# A nanobody against a cation diffusion facilitator protein

The starting design is a nanobody that sits across helices, strands and loops of a cation diffusion facilitator family protein from Gammaproteobacteria. All structures and binding outcomes here are computed, not measured.

Target: MLAFTAFLLARETKGLLIGEPAHAHVTDSLLRIAASDPDVRAANGVFTMQMGPNQVVAALSAEFEDSRTTPQIEACVGRIEAAAKQQHPELTALFIKPQTPETWRAQRAQIESGAKTE

Starting nanobody: QVQLVESGGGLVQPGRSLRLSCAASGYFDVYWEMAWYRQAPGKQRELVASINYGGRAKYADSVKGRFTISRDNGKNTVYLQMNSLKPEDTAVYYCNVGGDDYWGQGTQVTVSS

In the nanobody's CDR1, Y31 lies against the target helix bearing D28, L31, R32 and A35, while the backbones of Y31 and E33 pair with the target strand at A43 and R41. CDR2 covers the end of that helix and the following loop. CDR3 faces target E102 and R105. Each mutant is built on and compared with the template, the best design so far, and all swaps are in the nanobody.

## 1. Y27→P + Y31→R + Y53→W

Y27 hydrogen-bonds to target R108, Y31 bonds to target D28 and rests on its helix, and Y53 in CDR2 covers target R32 and A35. Replacing them together is predicted to be very damaging. No reliable pose emerges, and the loss cannot be assigned to any one swap.

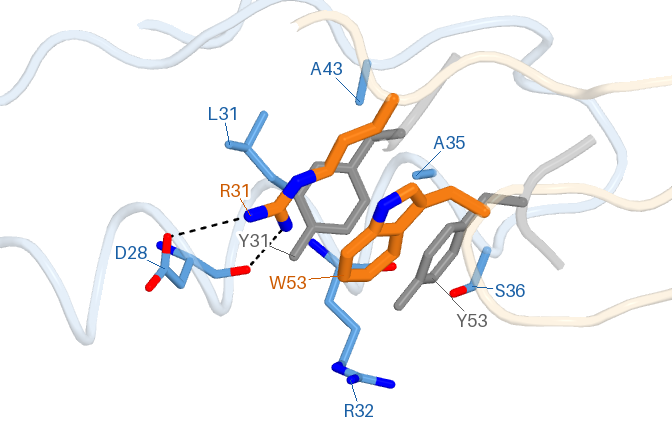
Y31→R and Y53→W near target D28, L31, R32 and A35, with old side chains gray, new ones orange and target residues blue. Each close-up shows one of several predicted models, with close polar atoms joined by dashes; the discussion ignores those that don't recur across predictions.

## 2. Y27→V

Only the CDR1 tyrosine that reaches target R108 changes here. By the model, the mutant is far less likely to bind, and its placement is uncertain. Valine cannot make the side-chain hydrogen bond, and its branching may also alter the loop's shape.

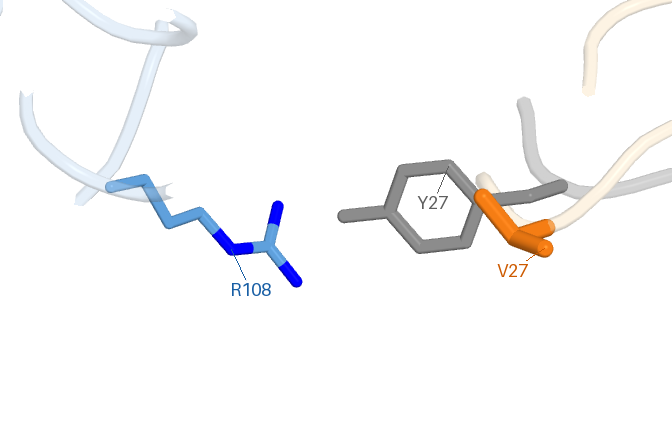
Y27→V beside target R108, overlaid on the template's pose.

## 3. Y53→N

Asparagine replaces the ring lying against target R32 and A35. The swap is predicted to be severely damaging and leaves no dependable pose. A short polar amide probably cannot cover the helix as tyrosine does.

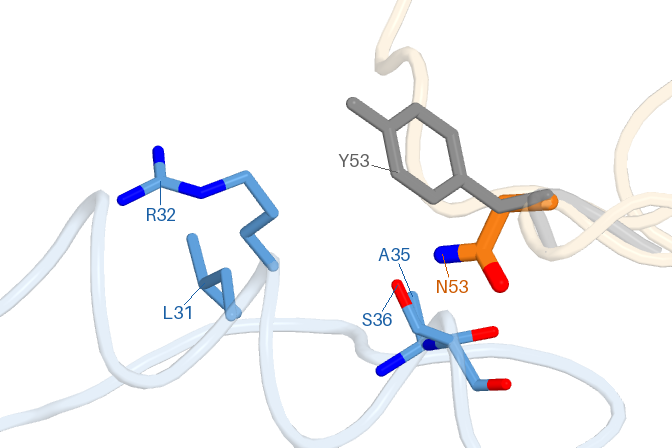
Y53→N near target R32, A35 and S36, overlaid on the template's pose.

## 4. Y31→F + E33→L

Y31 gives up the hydroxyl available to target D28, and E33 the carboxylate that pairs with target R41. Binding becomes much less likely in the model, which settles on no clear arrangement. Both swaps remove polar groups facing charged partners, so either could contribute.

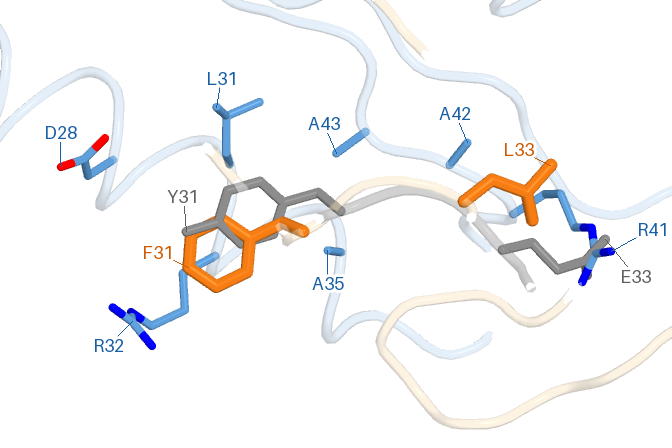
Y31→F and E33→L among target D28, L31, R41 and A43.

## 5. N52→G

N52 in CDR2 hydrogen-bonds to the target backbone at D37 and V40. Removing its side chain is predicted to do heavy damage. The complex has no trustworthy pose, plausibly because the amide fastens CDR2 to the target loop and glycine leaves it loose.

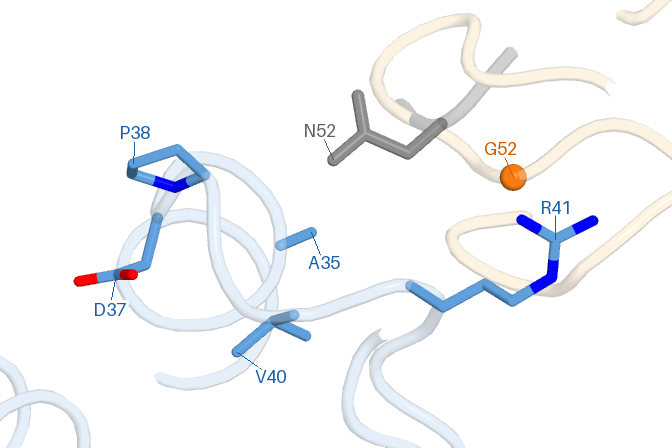
N52→G opposite target D37, P38 and V40.

## 6. R56→T

R56 in CDR2 touches target P38 and bonds to its backbone, but lies near the like charge of target R68. With threonine, the design is more likely to bind, by the model, and becomes the template. T56 still touches target P38, and nanobody N52 gains a bond to the backbone of target A35. Relief from repulsion may outweigh the lost hydrogen bond.

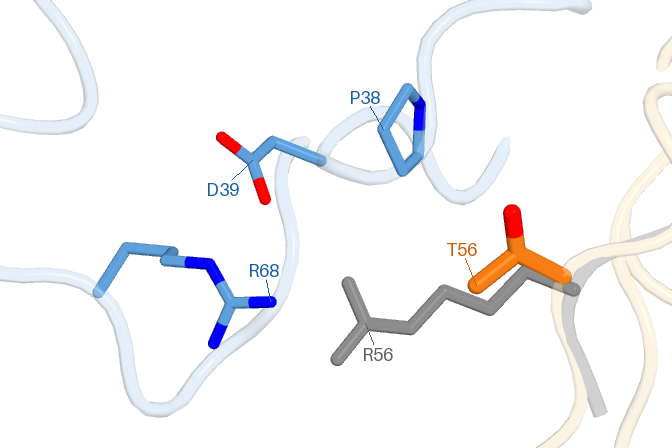
R56→T with target P38, D39 and R68.

## 7. Y31→M + Y53→V + D101→N

Both helix-facing tyrosines change, along with D101 in CDR3, which forms a salt bridge to target R105 beside target E102. The predicted damage is large. With no credible pose to inspect, the loss of aromatic cover on the helix is only one possible cause.

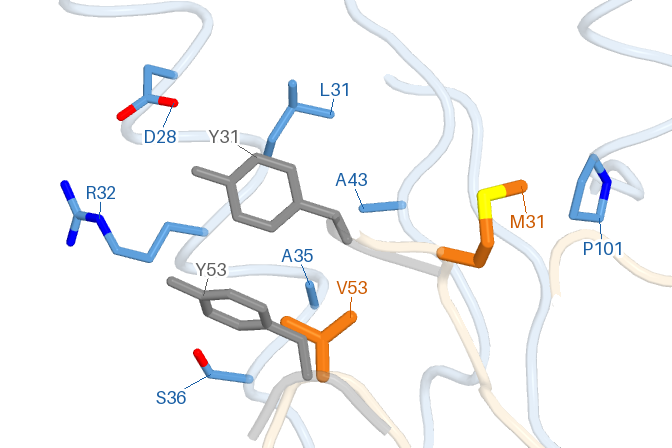
Y31→M and Y53→V near target D28, L31, R32 and A35, overlaid on the template's pose.

## 8. G98→D

G98 in CDR3 only grazes target P101. Aspartate here makes the mutant less likely to bind, by the model. D98 forms a salt bridge with target R41 but also approaches target E63. In a loop already carrying D100 and D101, another acid may cost more than the bridge returns.

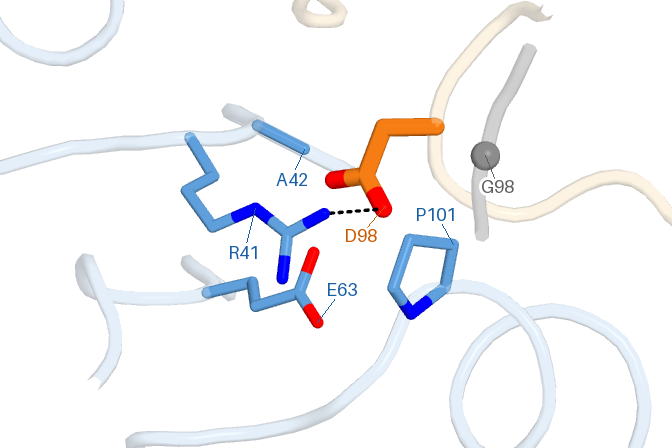
G98→D with target R41, E63 and P101.

## 9. E33→Y + N52→L + Y53→W

These swaps alter the partner of target R41, the amide holding the target loop, and the ring on target R32 and A35. Together they are predicted to be highly damaging, and no convincing pose results. Leucine cannot supply the side-chain bonds of N52, although its share of the harm is unknown.

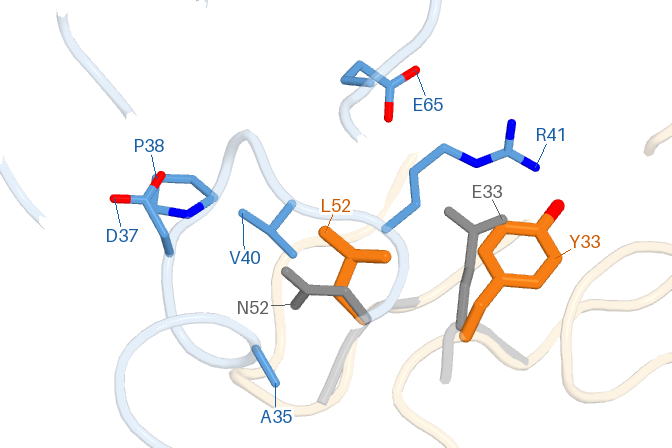
N52→L and E33→Y near target D37, V40, R41 and E65, overlaid on the template's pose.

## 10. Y53→L + G98→V

Y53 rests on the target helix, while G98 brushes target P101. The model finds this mutant far less likely to bind and cannot place it reliably. Leucine may be a poor substitute for a flat ring, or valine may strain CDR3.

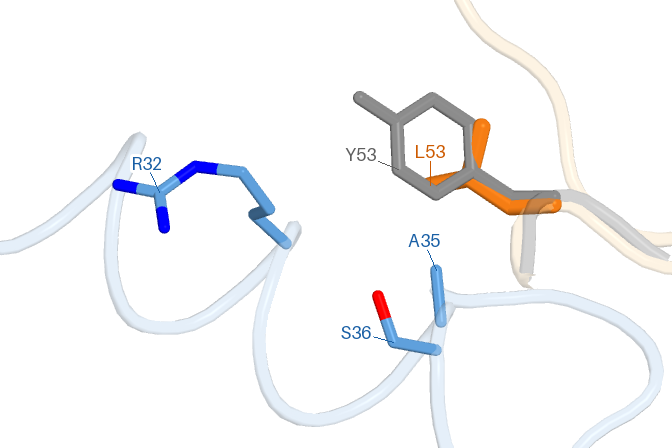
Y53→L beside target R32, A35 and S36, overlaid on the template's pose.

## 11. E33→S

E33 forms a salt bridge with target R41 but sits near target E65. Serine is predicted to be tolerated, with no clear change, and the template stays as it is. S33 keeps the backbone pairing and packing with target R41 and adds a hydrogen bond to its backbone. That bond and reduced repulsion may offset the missing bridge.

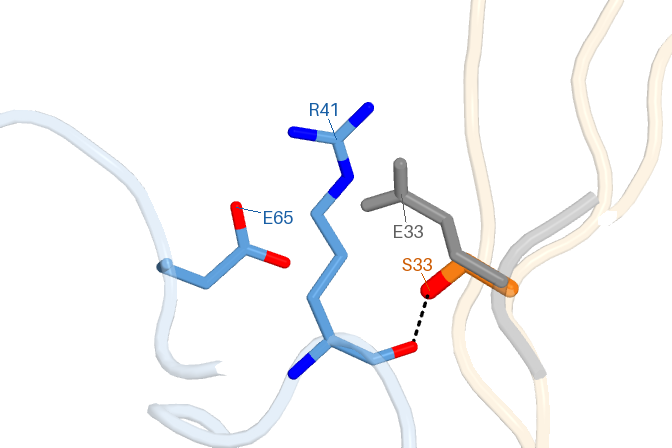
E33→S with target R41 and E65.

## 12. Y31→R + G54→H + G98→A

Y31 lies on the target helix, G54 skims target A35 and S36, and G98 just reaches target P101. The combination is predicted to be strongly damaging. Its pose is unresolved, but arginine could be repelled by target R32, and either glycine site could be crowded.

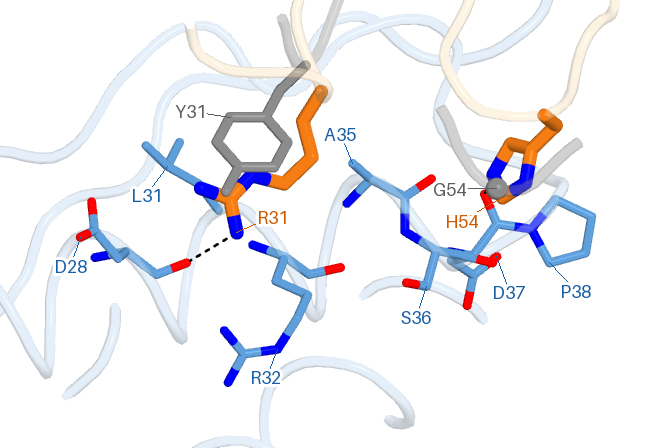
Y31→R and G54→H near target D28, R32, A35 and S36.

## 13. G54→L

Leucine replaces the CDR2 glycine at the edge of target A35 and S36. By the model, binding is less likely. L54 packs against target S36, and nanobody Y27 and K58 gain contacts. However, N52 loses its bonds to target A35 and D37, W32 loses its bond to target N44, and K58 nears target R68. The added bulk seems to shift the interface.

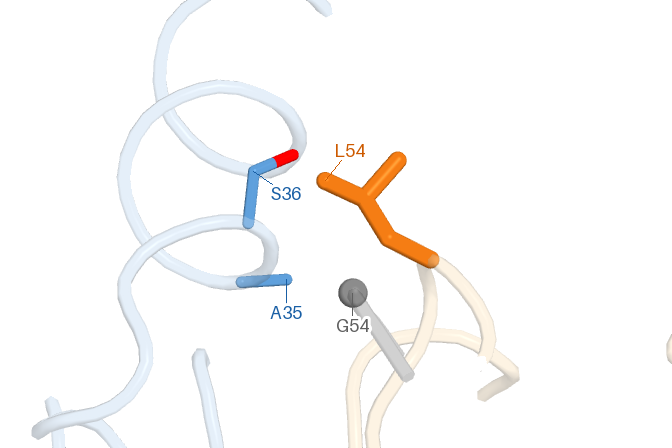
G54→L against target A35 and S36.

## 14. D29→G + W32→H + D100→Y

In CDR1, D29 has no lasting target contact, while W32 touches target A42 and P101 and bonds to target N44. D100 in CDR3 lies near the like charge of target E102. The swaps are predicted to be advantageous, and all enter the template.

H32 keeps the packing without the hydrogen bond. Y100 lies against target R105, which now bonds to the backbone of nanobody G99 and gives up its bridge to nanobody D101. Neither position 100 nor 101 now sets an acid against target E102. This relief may explain the gain, but no swap is isolated.

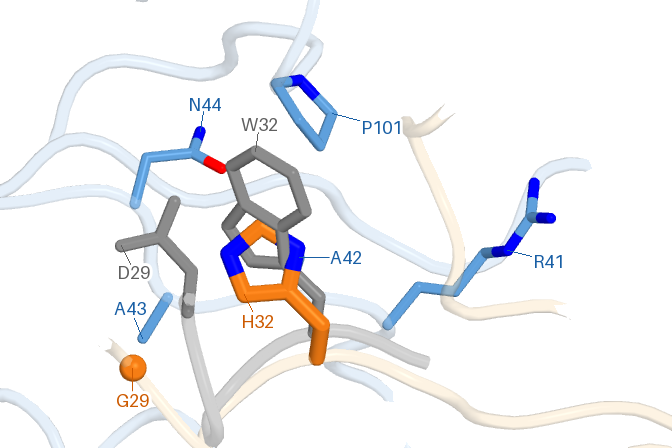
W32→H and D29→G with target A42, N44 and P101.

## 15. Y31→H

A smaller ring replaces the tyrosine that bonds to target D28 and covers target L31, R32 and A35. The swap is predicted to be damaging. H31 retains the helix packing and the backbone bond to target A43, but not the bond to target D28, suggesting that the reach of tyrosine's hydroxyl matters.

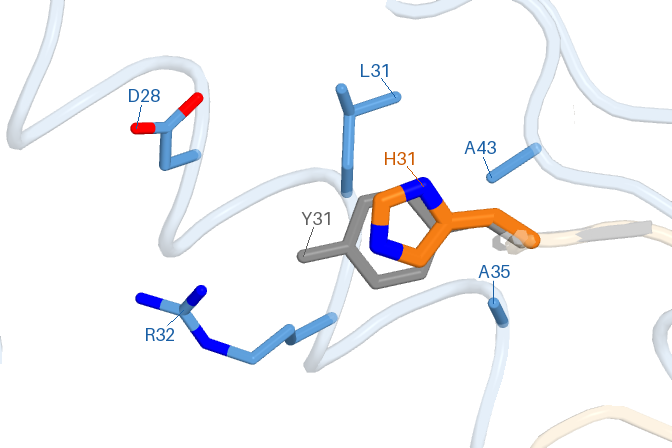
Y31→H with target D28, L31, R32, A35 and A43.

## 16. E33→A + T56→I

E33 pairs with target R41, and T56 touches target P38. This mutant is much less likely to bind, by the model. Both new residues keep their packing, but the salt bridge goes, N52 loses its bonds to target A35 and D37, and Y53 leaves target R32. H32 does gain a bond to target N44. Unlike serine, alanine offers no polar replacement for the bridge, and isoleucine may displace CDR2; either could be responsible.

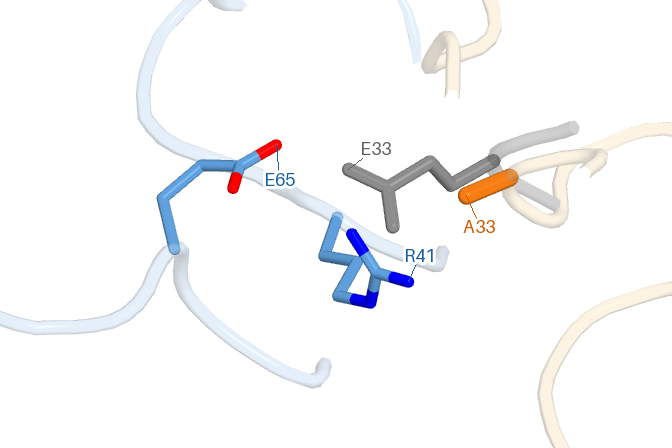
E33→A with target R41 and E65.

## 17. Y100→T

Y100 lies against target R105. Threonine in its place is predicted to be very damaging. T100 touches target P101 and E102 instead, and although nanobody Y102 takes up contact with target R105, the backbone bond from G99 disappears. The broad ring probably helps hold the arginine where CDR3 can engage it.

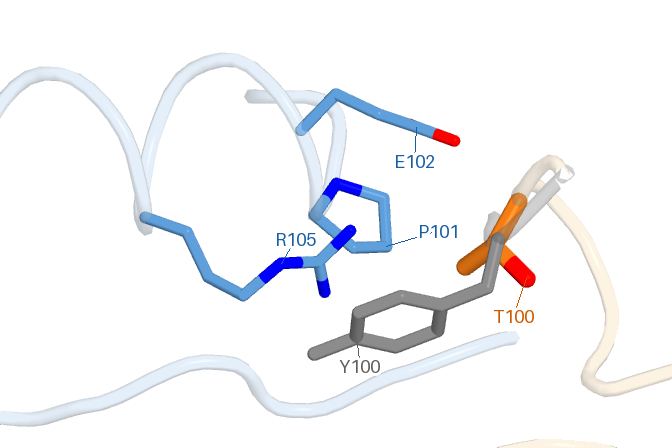
Y100→T near target P101, E102 and R105, with the template overlaid on the new pose.

## 18. Y31→F + G98→K + Y100→H

The tyrosines engaging target D28 and R105 change, together with the glycine next to target P101. The model makes binding far less likely. The nanobody adopts a different pose, with F31 on target A42, H100 against target R41, E63 and P101, and K98 scarcely in contact. Losing both tyrosines may release the original orientation, though lysine could also contribute.

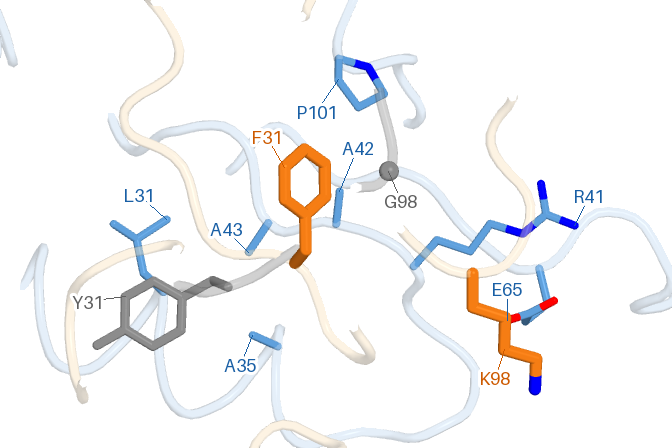
Y31→F and G98→K with target L31, R41, A42, E65 and P101.

## 19. M34→K + G98→D

M34 in CDR1 makes no persistent target contact, and G98 lightly touches target P101. The pair is predicted to be advantageous and is carried forward. D98 bridges to target R41, still near target E63, and nanobody Y53 extends its packing to target S36. K34 has no steady partner on the target.

The contacts do not explain why G98→D fares differently than in mutant 8. With D29 and D100 gone and a lysine added, the nanobody may accommodate another acid more easily, but neither swap can be credited alone.

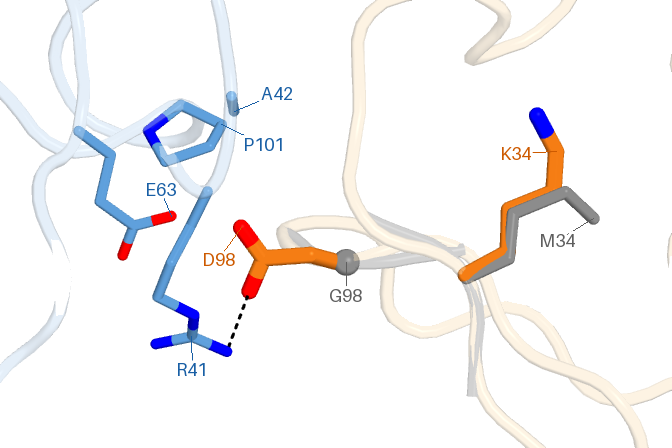
G98→D and M34→K with target R41, E63 and P101.

## What the predictions favor

Mutant 19 is the best design overall and, by the model, far more likely to bind than the start. It carries D29→G + W32→H + M34→K + R56→T + G98→D + D100→Y.

Final nanobody: QVQLVESGGGLVQPGRSLRLSCAASGYFGVYHEKAWYRQAPGKQRELVASINYGGTAKYADSVKGRFTISRDNGKNTVYLQMNSLKPEDTAVYYCNVDGYDYWGQGTQVTVSS

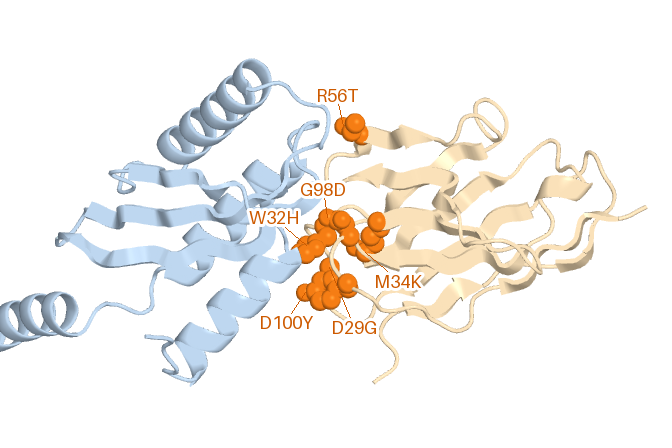
The final complex, with the target pale blue, the nanobody pale orange and side chains that differ from the start as orange spheres.

The predictions favor tyrosines against this target's helices: nanobody Y31 to cover target L31, R32 and A35 while reaching D28, Y53 beside it, and Y100 on target R105. Y27 is also worth keeping, although it makes no steady contact in the final complex. Along the target's loop and strand, they favor bonds to the backbone, from the amide of nanobody N52 and the main chain at positions 31 and 33, with H32 packed against target A42 and P101.

Charge has to suit its surroundings, because acids and bases lie close together on this surface. Neutral threonine is preferred to arginine at nanobody position 56, near target R68. Position 33 accepts glutamate or serine opposite target R41, while aspartate at 98 is favored only alongside K34 in the less acidic template. The predictions argue against bulk at position 54, against clustering acids near target E102, and against giving up N52 or the interface tyrosines.